# Designing a minibinder against a DUF4143 protein

The target is a bacterial DUF4143 domain-containing protein.

Target sequence: MFDLGVINALCRRLEAEPVRGTNLYGRLFERFIILEIYRLNRYSEKDWPMFYWRTSQGAEVDIVLETRREILGVEIKSKGQIRPSDLRGLYSFLGDYKGSRGICITTSDRPYEVNGIECLPWQEFFQKFFP

Starting binder: MSRFEREAERLGGKVYLISLSIFREEHPELSEYVDRAIEEAIDSGNYELALDILAAFPEFVDRPEELKRYIERRQ

Co-folded model of the target and the binder:
Amino acid sequence: MFDLGVINALCRRLEAEPVRGTNLYGRLFERFIILEIYRLNRYSEKDWPMFYWRTSQGAEVDIVLETRREILGVEIKSKGQIRPSDLRGLYSFLGDYKGSRGICITTSDRPYEVNGIECLPWQEFFQKFFP
Amino acid sequence: MSRFEREAERLGGKVYLISLSIFREEHPELSEYVDRAIEEAIDSGNYELALDILAAFPEFVDRPEELKRYIERRQ
């Protein structure tokens, strides 16, 4: 599993300014979480199909996992405090796919909910879905 | 085609199966970022950092085992 310390080192080494580094940090965080889910999915032999999802109206979900029991929409945010506006893609997804489940991966210290969406620290997400 | 893919097509959603090759193509900045960071770590003699970066992101390096051996010979 990759380490957030490596992302921090990459940002500093490339001399990312705080504003540029924030955007770069967020993009790196999202992509590396996607990559880690992909690796663990294959190494654990769960082999759940993984997708990007978007609509013509611009709604997007970072990852859709087709597990054996449910369709899981996953949004990834490199911050601890999630606002409802951060979850518009998940709300659209859940509206389209009845019976699906939505999770937001965060950097918070503890799990919480925002308008019915489960927001998990990234460590807890991995412990829960890839024990 | 999976069950989700069929349902998504029926509802007009666009889905894109994630694979390492497609992921790398869609995020070319990650490959450039990783390549440059490893190169600069090697050039500054920080071989432990270079190996740490390589171990974290081997998918973004063309010949990761060859590069690993190269860095290890420098230690």

All structures and binding changes here are computed predictions, not measurements.

## 1. p.Ala8Trp and p.Leu30Tyr

In the starting binder, our first template, Ala8 touches target Tyr97, and Leu30 touches target Arg31 and Phe32. How do these substitutions affect binding?

Prediction: Negative.

No reliable bound structure emerges, perhaps because the larger rings crowd the interface. The template changes only when a variant beats it.

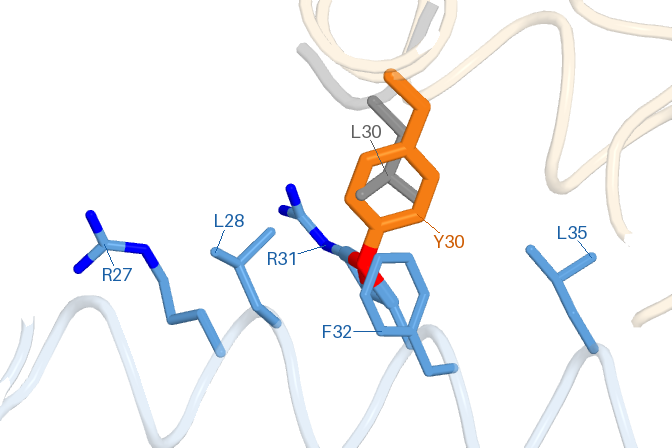
p.Leu30Tyr near target Arg31 and Phe32, with the old side chain gray, the new one orange and target residues blue. Dashes in these pictures mark polar contacts in a single prediction; the text goes by what most predictions agree on, which may be fewer bonds.

## 2. p.Tyr16Arg and p.Ala37Ser

Binder Tyr16 lies against target Tyr52 and Arg54, while Ala37 grazes target Leu10. Should we anticipate weaker binding than the template's?

Prediction: No, far better binding. This becomes the template.

Arg16 keeps the backbone hydrogen bond and packing with target Tyr52, and Ser37 hydrogen-bonds to target Arg13. Giving that arginine a hydroxyl partner plausibly helps, though either substitution could be responsible.

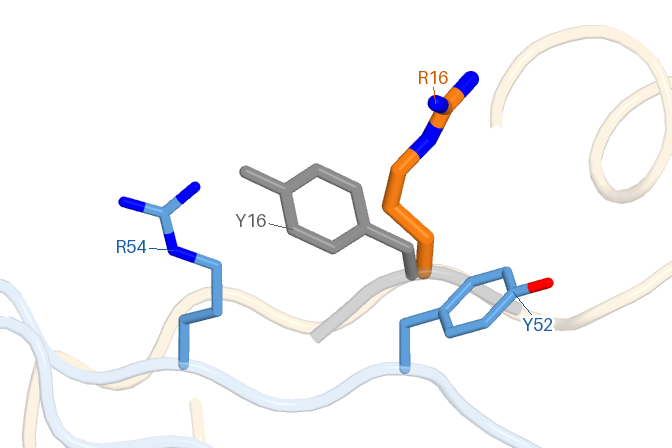
p.Tyr16Arg beside target Tyr52 and Arg54.

## 3. p.Glu5Asp and p.Glu40Val

Binder Glu5 rests on target Phe51, and Glu40 forms a salt bridge with target Arg13. How is the interaction altered?

Prediction: It is greatly diminished.

The binder's placement becomes uncertain. Valine cannot form the bridge and aspartate has less reach, so both may contribute.

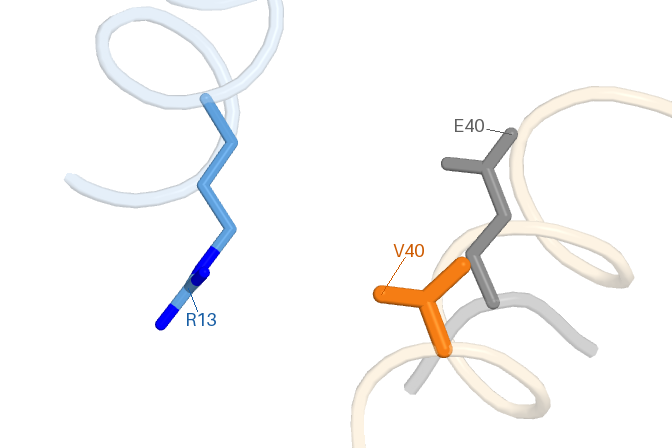
p.Glu40Val beside target Arg13.

## 4. p.Glu5Met and p.Ser19Ile

Binder Glu5 contacts target Phe51, and loop residue Ser19 just brushes target Tyr38. Would this pair strengthen the grip?

Prediction: No, it weakens sharply.

Both replacements are more hydrophobic, but without a trustworthy complex, contacts cannot explain the loss.

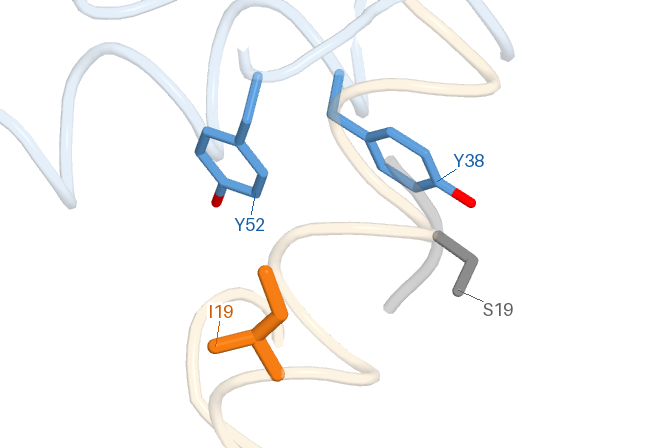
p.Ser19Ile laid onto the template's pose, near target Tyr38 and Tyr52.

## 5. p.Glu29Arg and p.Phe57Gln

Binder Glu29 pairs with target Arg27 and Arg31, while Phe57 nestles among target Phe2, Leu10, Phe32 and Leu35. Briefly, how does binding change?

Prediction: It erodes badly.

No clear binding mode appears. Arg29 probably repels the target's arginines, and polar glutamine seems ill suited to a hydrophobic patch.

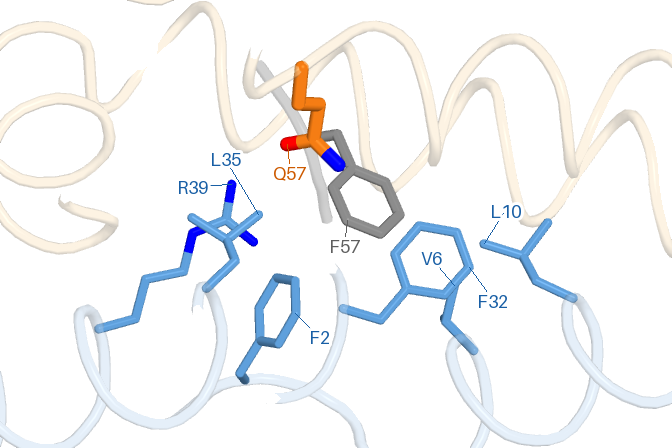
p.Phe57Gln on the template's pose, among target Phe2, Leu10, Phe32 and Leu35.

## 6. p.Gly12Thr and p.His27Asp

In the binder's loops, Gly12 skims target Ser56, and His27 hydrogen-bonds to target Arg31 and Tyr52. Would this variant raise or lower binding?

Prediction: Lower it, most likely.

Thr12 gains a hydrogen bond to target Asp96, and Asp27 a salt bridge to target Arg27. These apparently fail to repay the losses, which include the histidine's bonds and packing.

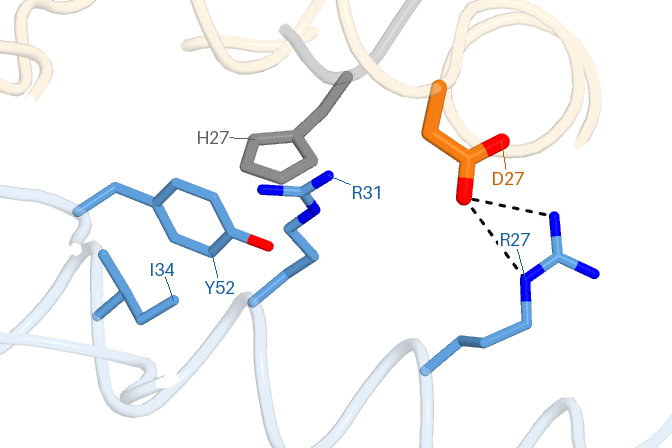
p.His27Asp near target Arg27, Arg31 and Tyr52.

## 7. p.Ala8Val and p.Phe57Leu

Binder Ala8 meets target Tyr97, and Phe57 covers the hydrophobic patch around target Phe32. What is the effect on binding?

Prediction: Strongly negative.

The variant has no convincing docked position. Both substitutions stay hydrophobic, which suggests that size and shape matter at one or both sites.

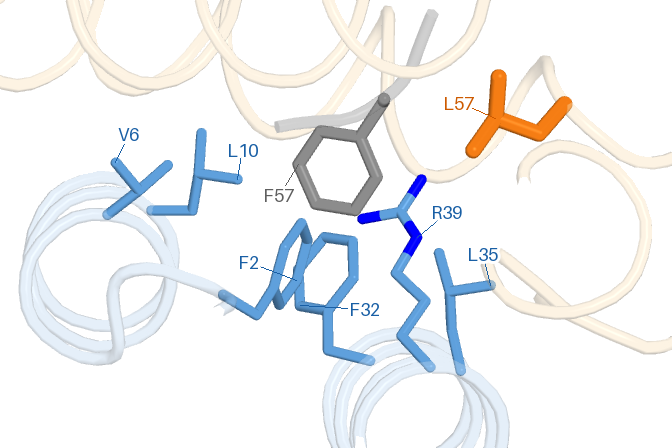
p.Phe57Leu on the template's pose, near target Leu10, Phe32 and Leu35.

## 8. p.Glu26Phe and p.His27Glu

Binder Glu26 and His27 both lean on target Tyr52, and the histidine also bonds to target Arg31. Would one expect this variant to bind less well?

Prediction: Yes, much weaker binding is anticipated.

The complex is too uncertain to read. Replacing both neighbors may disrupt the fit around target Tyr52.

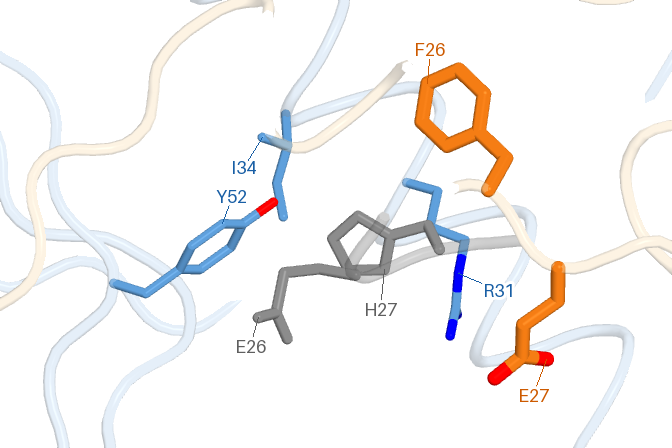
p.Glu26Phe and p.His27Glu on the template's pose, near target Arg31 and Tyr52.

## 9. p.Ile18Tyr and p.Phe57Trp

Binder Ile18, just past the strand, touches target Met50, Phe51, Tyr52 and Ile63. Binder Phe57 occupies the hydrophobic patch. What happens to the interaction?

Prediction: It is severely diminished.

Tyr18 reaches target Ile34 and Tyr38 and hydrogen-bonds to the target's Asp62 backbone, while Trp57 stays on the patch. Binder Ala8, Leu11 and Arg16 lose packing, so accommodating the bigger rings may shift the binder.

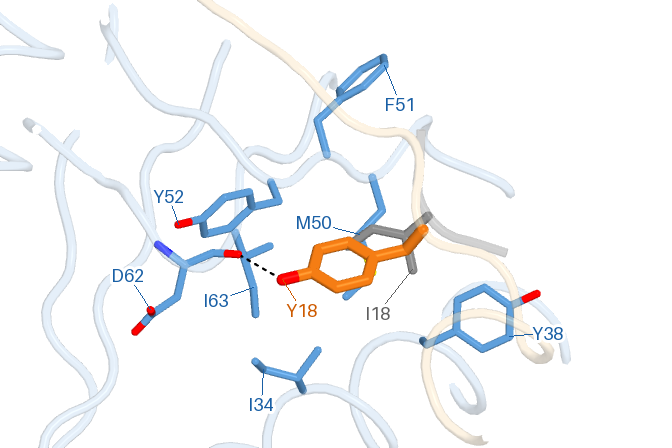
p.Ile18Tyr among target Ile34, Tyr38, Met50 and Asp62.

## 10. p.Ala56Val and p.Phe57Ile

Binder Ala56 touches target Val6 and bonds through its backbone to target Arg39. Next door, Phe57 contacts target Phe32 and Leu35. Would the grip tighten?

Prediction: No, it loosens greatly.

No dependable arrangement is found. Adjacent side chains that branch near the backbone may fit poorly where this binder helix ends.

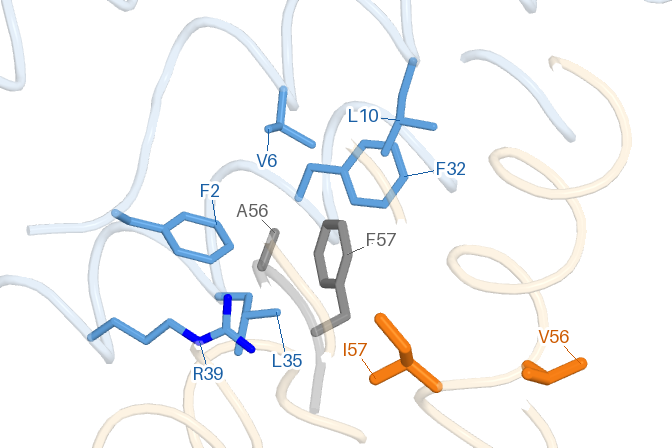
p.Ala56Val and p.Phe57Ile on the template's pose, near target Val6, Phe32 and Arg39.

## 11. p.Phe4His and p.Ile22Thr

Binder Phe4 sits among target Phe51, Val64, Ile71, Phe93 and Tyr97, and Ile22 touches target Tyr52. In short, what happens to binding?

Prediction: It erodes.

His4 moves to target Pro49, Thr22 hardly reaches target Tyr52, and binder Glu7 approaches the like-charged target Glu66. The more polar replacements probably suit these hydrophobic surfaces less well.

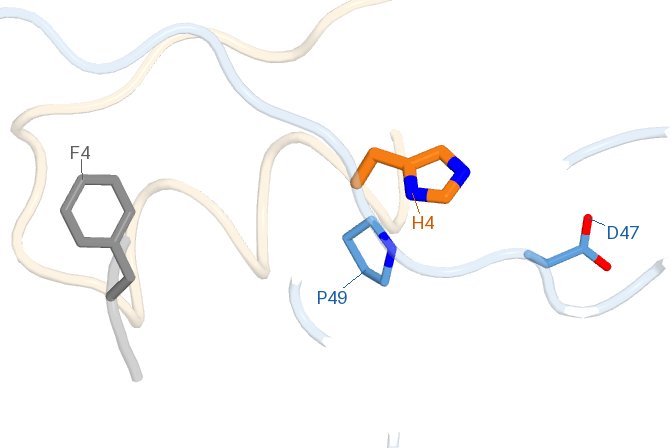
p.Phe4His near target Asp47 and Pro49, with the template laid onto the new pose.

## 12. p.Ala8Leu and p.Gly12His

Binder Ala8 abuts target Tyr97, and Gly12 lightly touches target Ser56. Should binding rise or fall relative to the template?

Prediction: Fall steeply, most likely.

The binder cannot be placed with confidence. Leucine may be too bulky here, or the loop may need glycine's flexibility.

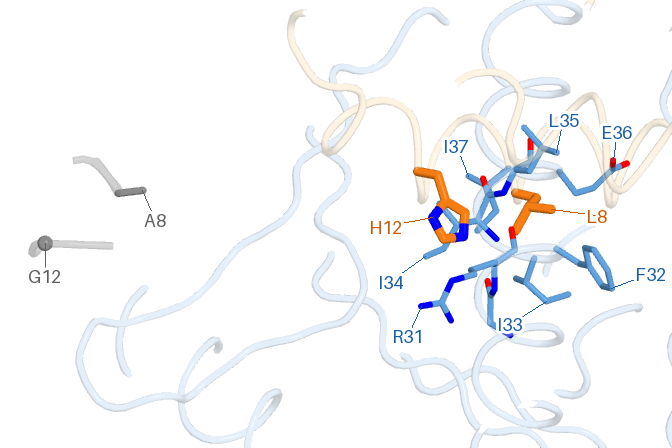
p.Ala8Leu and p.Gly12His on the template's pose, with target Glu30 through Ile37.

## 13. p.Leu30Val and p.Tyr33Phe

On the binder's third helix, Leu30 contacts target Arg31 and Phe32. Nearby Tyr33 touches target Leu14, Leu28 and Phe32 and hydrogen-bonds to target Arg13. What is the effect?

Prediction: Positive. Both substitutions join the template.

Val30 and Phe33 keep the same packing partners, and the hydrogen bond disappears. Contacts alone don't explain the gain, though trimmer side chains may settle better against the target's helices.

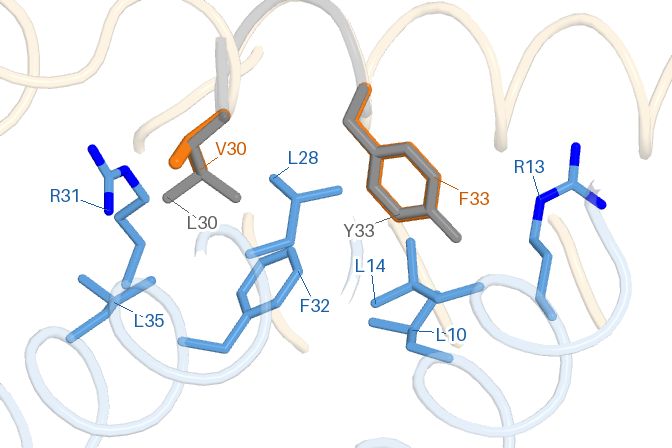
p.Leu30Val and p.Tyr33Phe facing target Leu14, Leu28, Arg31 and Phe32.

## 14. p.Ile18Arg and p.Glu40Arg

Binder Ile18 lies along target Met50 to Tyr52, and Glu40 pairs with target Arg13. Should we anticipate poorer binding?

Prediction: Yes, far poorer.

Arg18 keeps its backbone bond to target Met50 but nears target Arg31, while Arg40 faces target Arg13. Repulsion and the lost salt bridge are the likely costs.

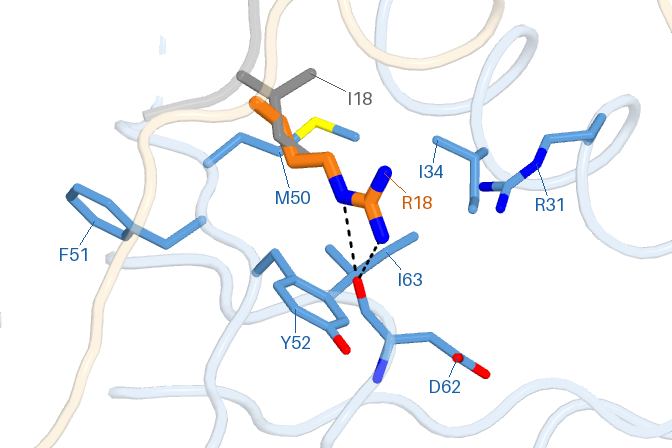
p.Ile18Arg near target Arg31, Met50 and Asp62.

## 15. p.Phe4Arg and p.His27Tyr

Binder Phe4 fills the pocket around target Phe51 and Phe93, and His27 bonds to target Arg31 and Tyr52. How does the interaction respond?

Prediction: It is greatly diminished.

No credible complex results. Burying a charge in that pocket is probably costly, and tyrosine may not reproduce histidine's bonding geometry.

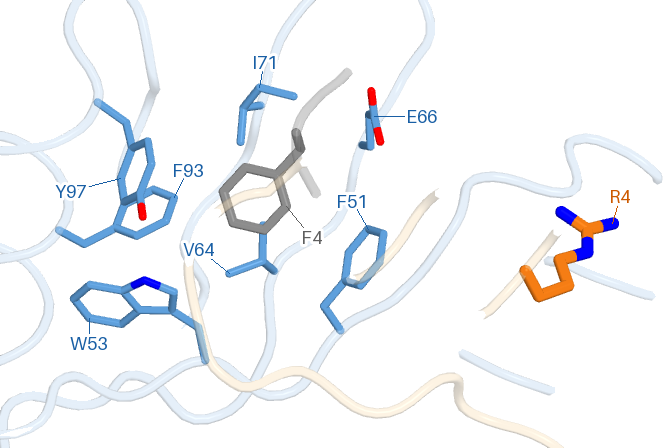
p.Phe4Arg on the template's pose, among target Phe51, Val64, Phe93 and Tyr97.

## 16. p.Ala8Leu and p.Phe33Ala

Binder Ala8 touches target Tyr97, while Phe33 spans target Leu14, Leu28 and Phe32. Would this variant grip harder?

Prediction: No, the grip is much weaker.

Its bound position is unresolved. Leucine may crowd one site while alanine leaves a gap at the other.

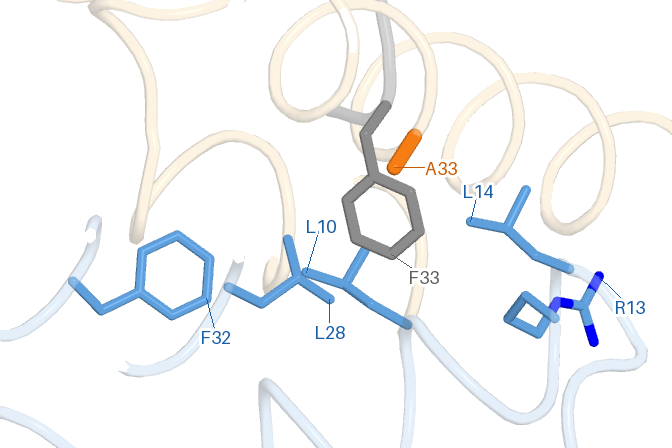
p.Phe33Ala near target Leu14, Leu28 and Phe32.

## 17. p.His27Gln and p.Val30Met

Binder His27 engages target Arg31 and Tyr52, and Val30 meets target Arg31 and Phe32. How does binding change?

Prediction: It erodes heavily.

Gln27 hydrogen-bonds to target Arg31 and Met30 rests against it, but they lose target Tyr52 and Phe32, respectively. Flexible chains may substitute poorly for compact ones here.

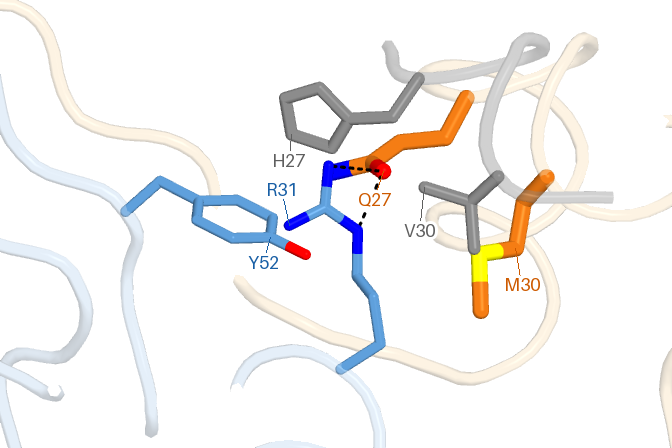
p.His27Gln and p.Val30Met near target Arg31 and Tyr52, with the template laid onto the new pose.

## 18. p.Gly13His and p.Ile18Phe

Binder loop residue Gly13 scarcely reaches target Trp53, Arg54 and Tyr97, while Ile18 contacts target Met50 to Tyr52 and Ile63. Would these substitutions raise or lower binding?

Prediction: Raise it, most likely. Both are kept.

His13 hydrogen-bonds to target Trp53 and Tyr97 and touches target Thr55 and Asp96. Phe18 reaches target Ile34 and Tyr38, as tyrosine did, but has no hydroxyl to accommodate. Either may help by filling unused space.

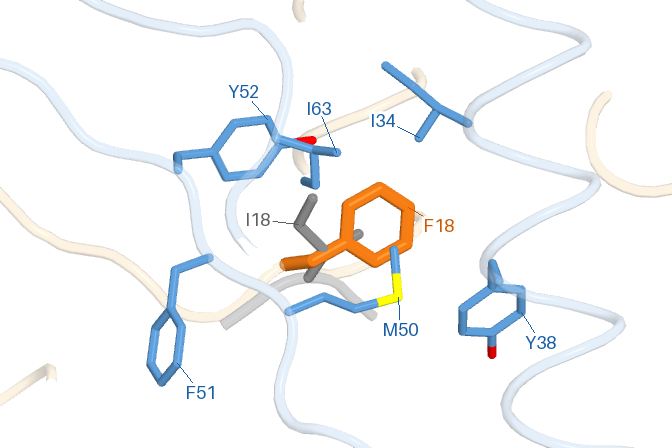
p.Ile18Phe among target Ile34, Tyr38, Met50, Tyr52 and Ile63.

## What this target wants

Variant 18 is the best design, predicted to bind far better than the start. It carries p.Gly13His, p.Tyr16Arg, p.Ile18Phe, p.Leu30Val, p.Tyr33Phe and p.Ala37Ser.

Final binder: MSRFEREAERLGHKVRLFSLSIFREEHPEVSEFVDRSIEEAIDSGNYELALDILAAFPEFVDRPEELKRYIERRQ

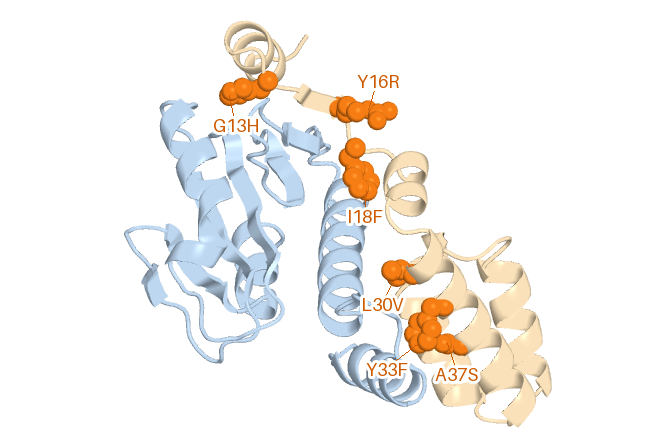
The final complex, with the target pale blue, the binder pale orange and changed side chains as orange spheres.

Substitutions came in pairs, so individual preferences are inferences. The predictions favor a binder whose residues 14, 16 and 18 pair backbones with target Arg54, Tyr52 and Met50, with phenylalanines at binder positions 4, 18, 33 and 57 covering hydrophobic surfaces.

Around those anchors, they favor the binder's compact Ala8 and Val30, and histidines at 13 and 27. The target's Arg13, Arg31 and Arg39 appear best served by acidic or hydroxyl partners, such as binder Glu26, Ser37, Glu40 and Glu59.

They disfavor positive charge at binder positions 18, 29 and 40, polar residues at 4, extra bulk at 8 or 30, and every tested replacement of His27 or Phe57.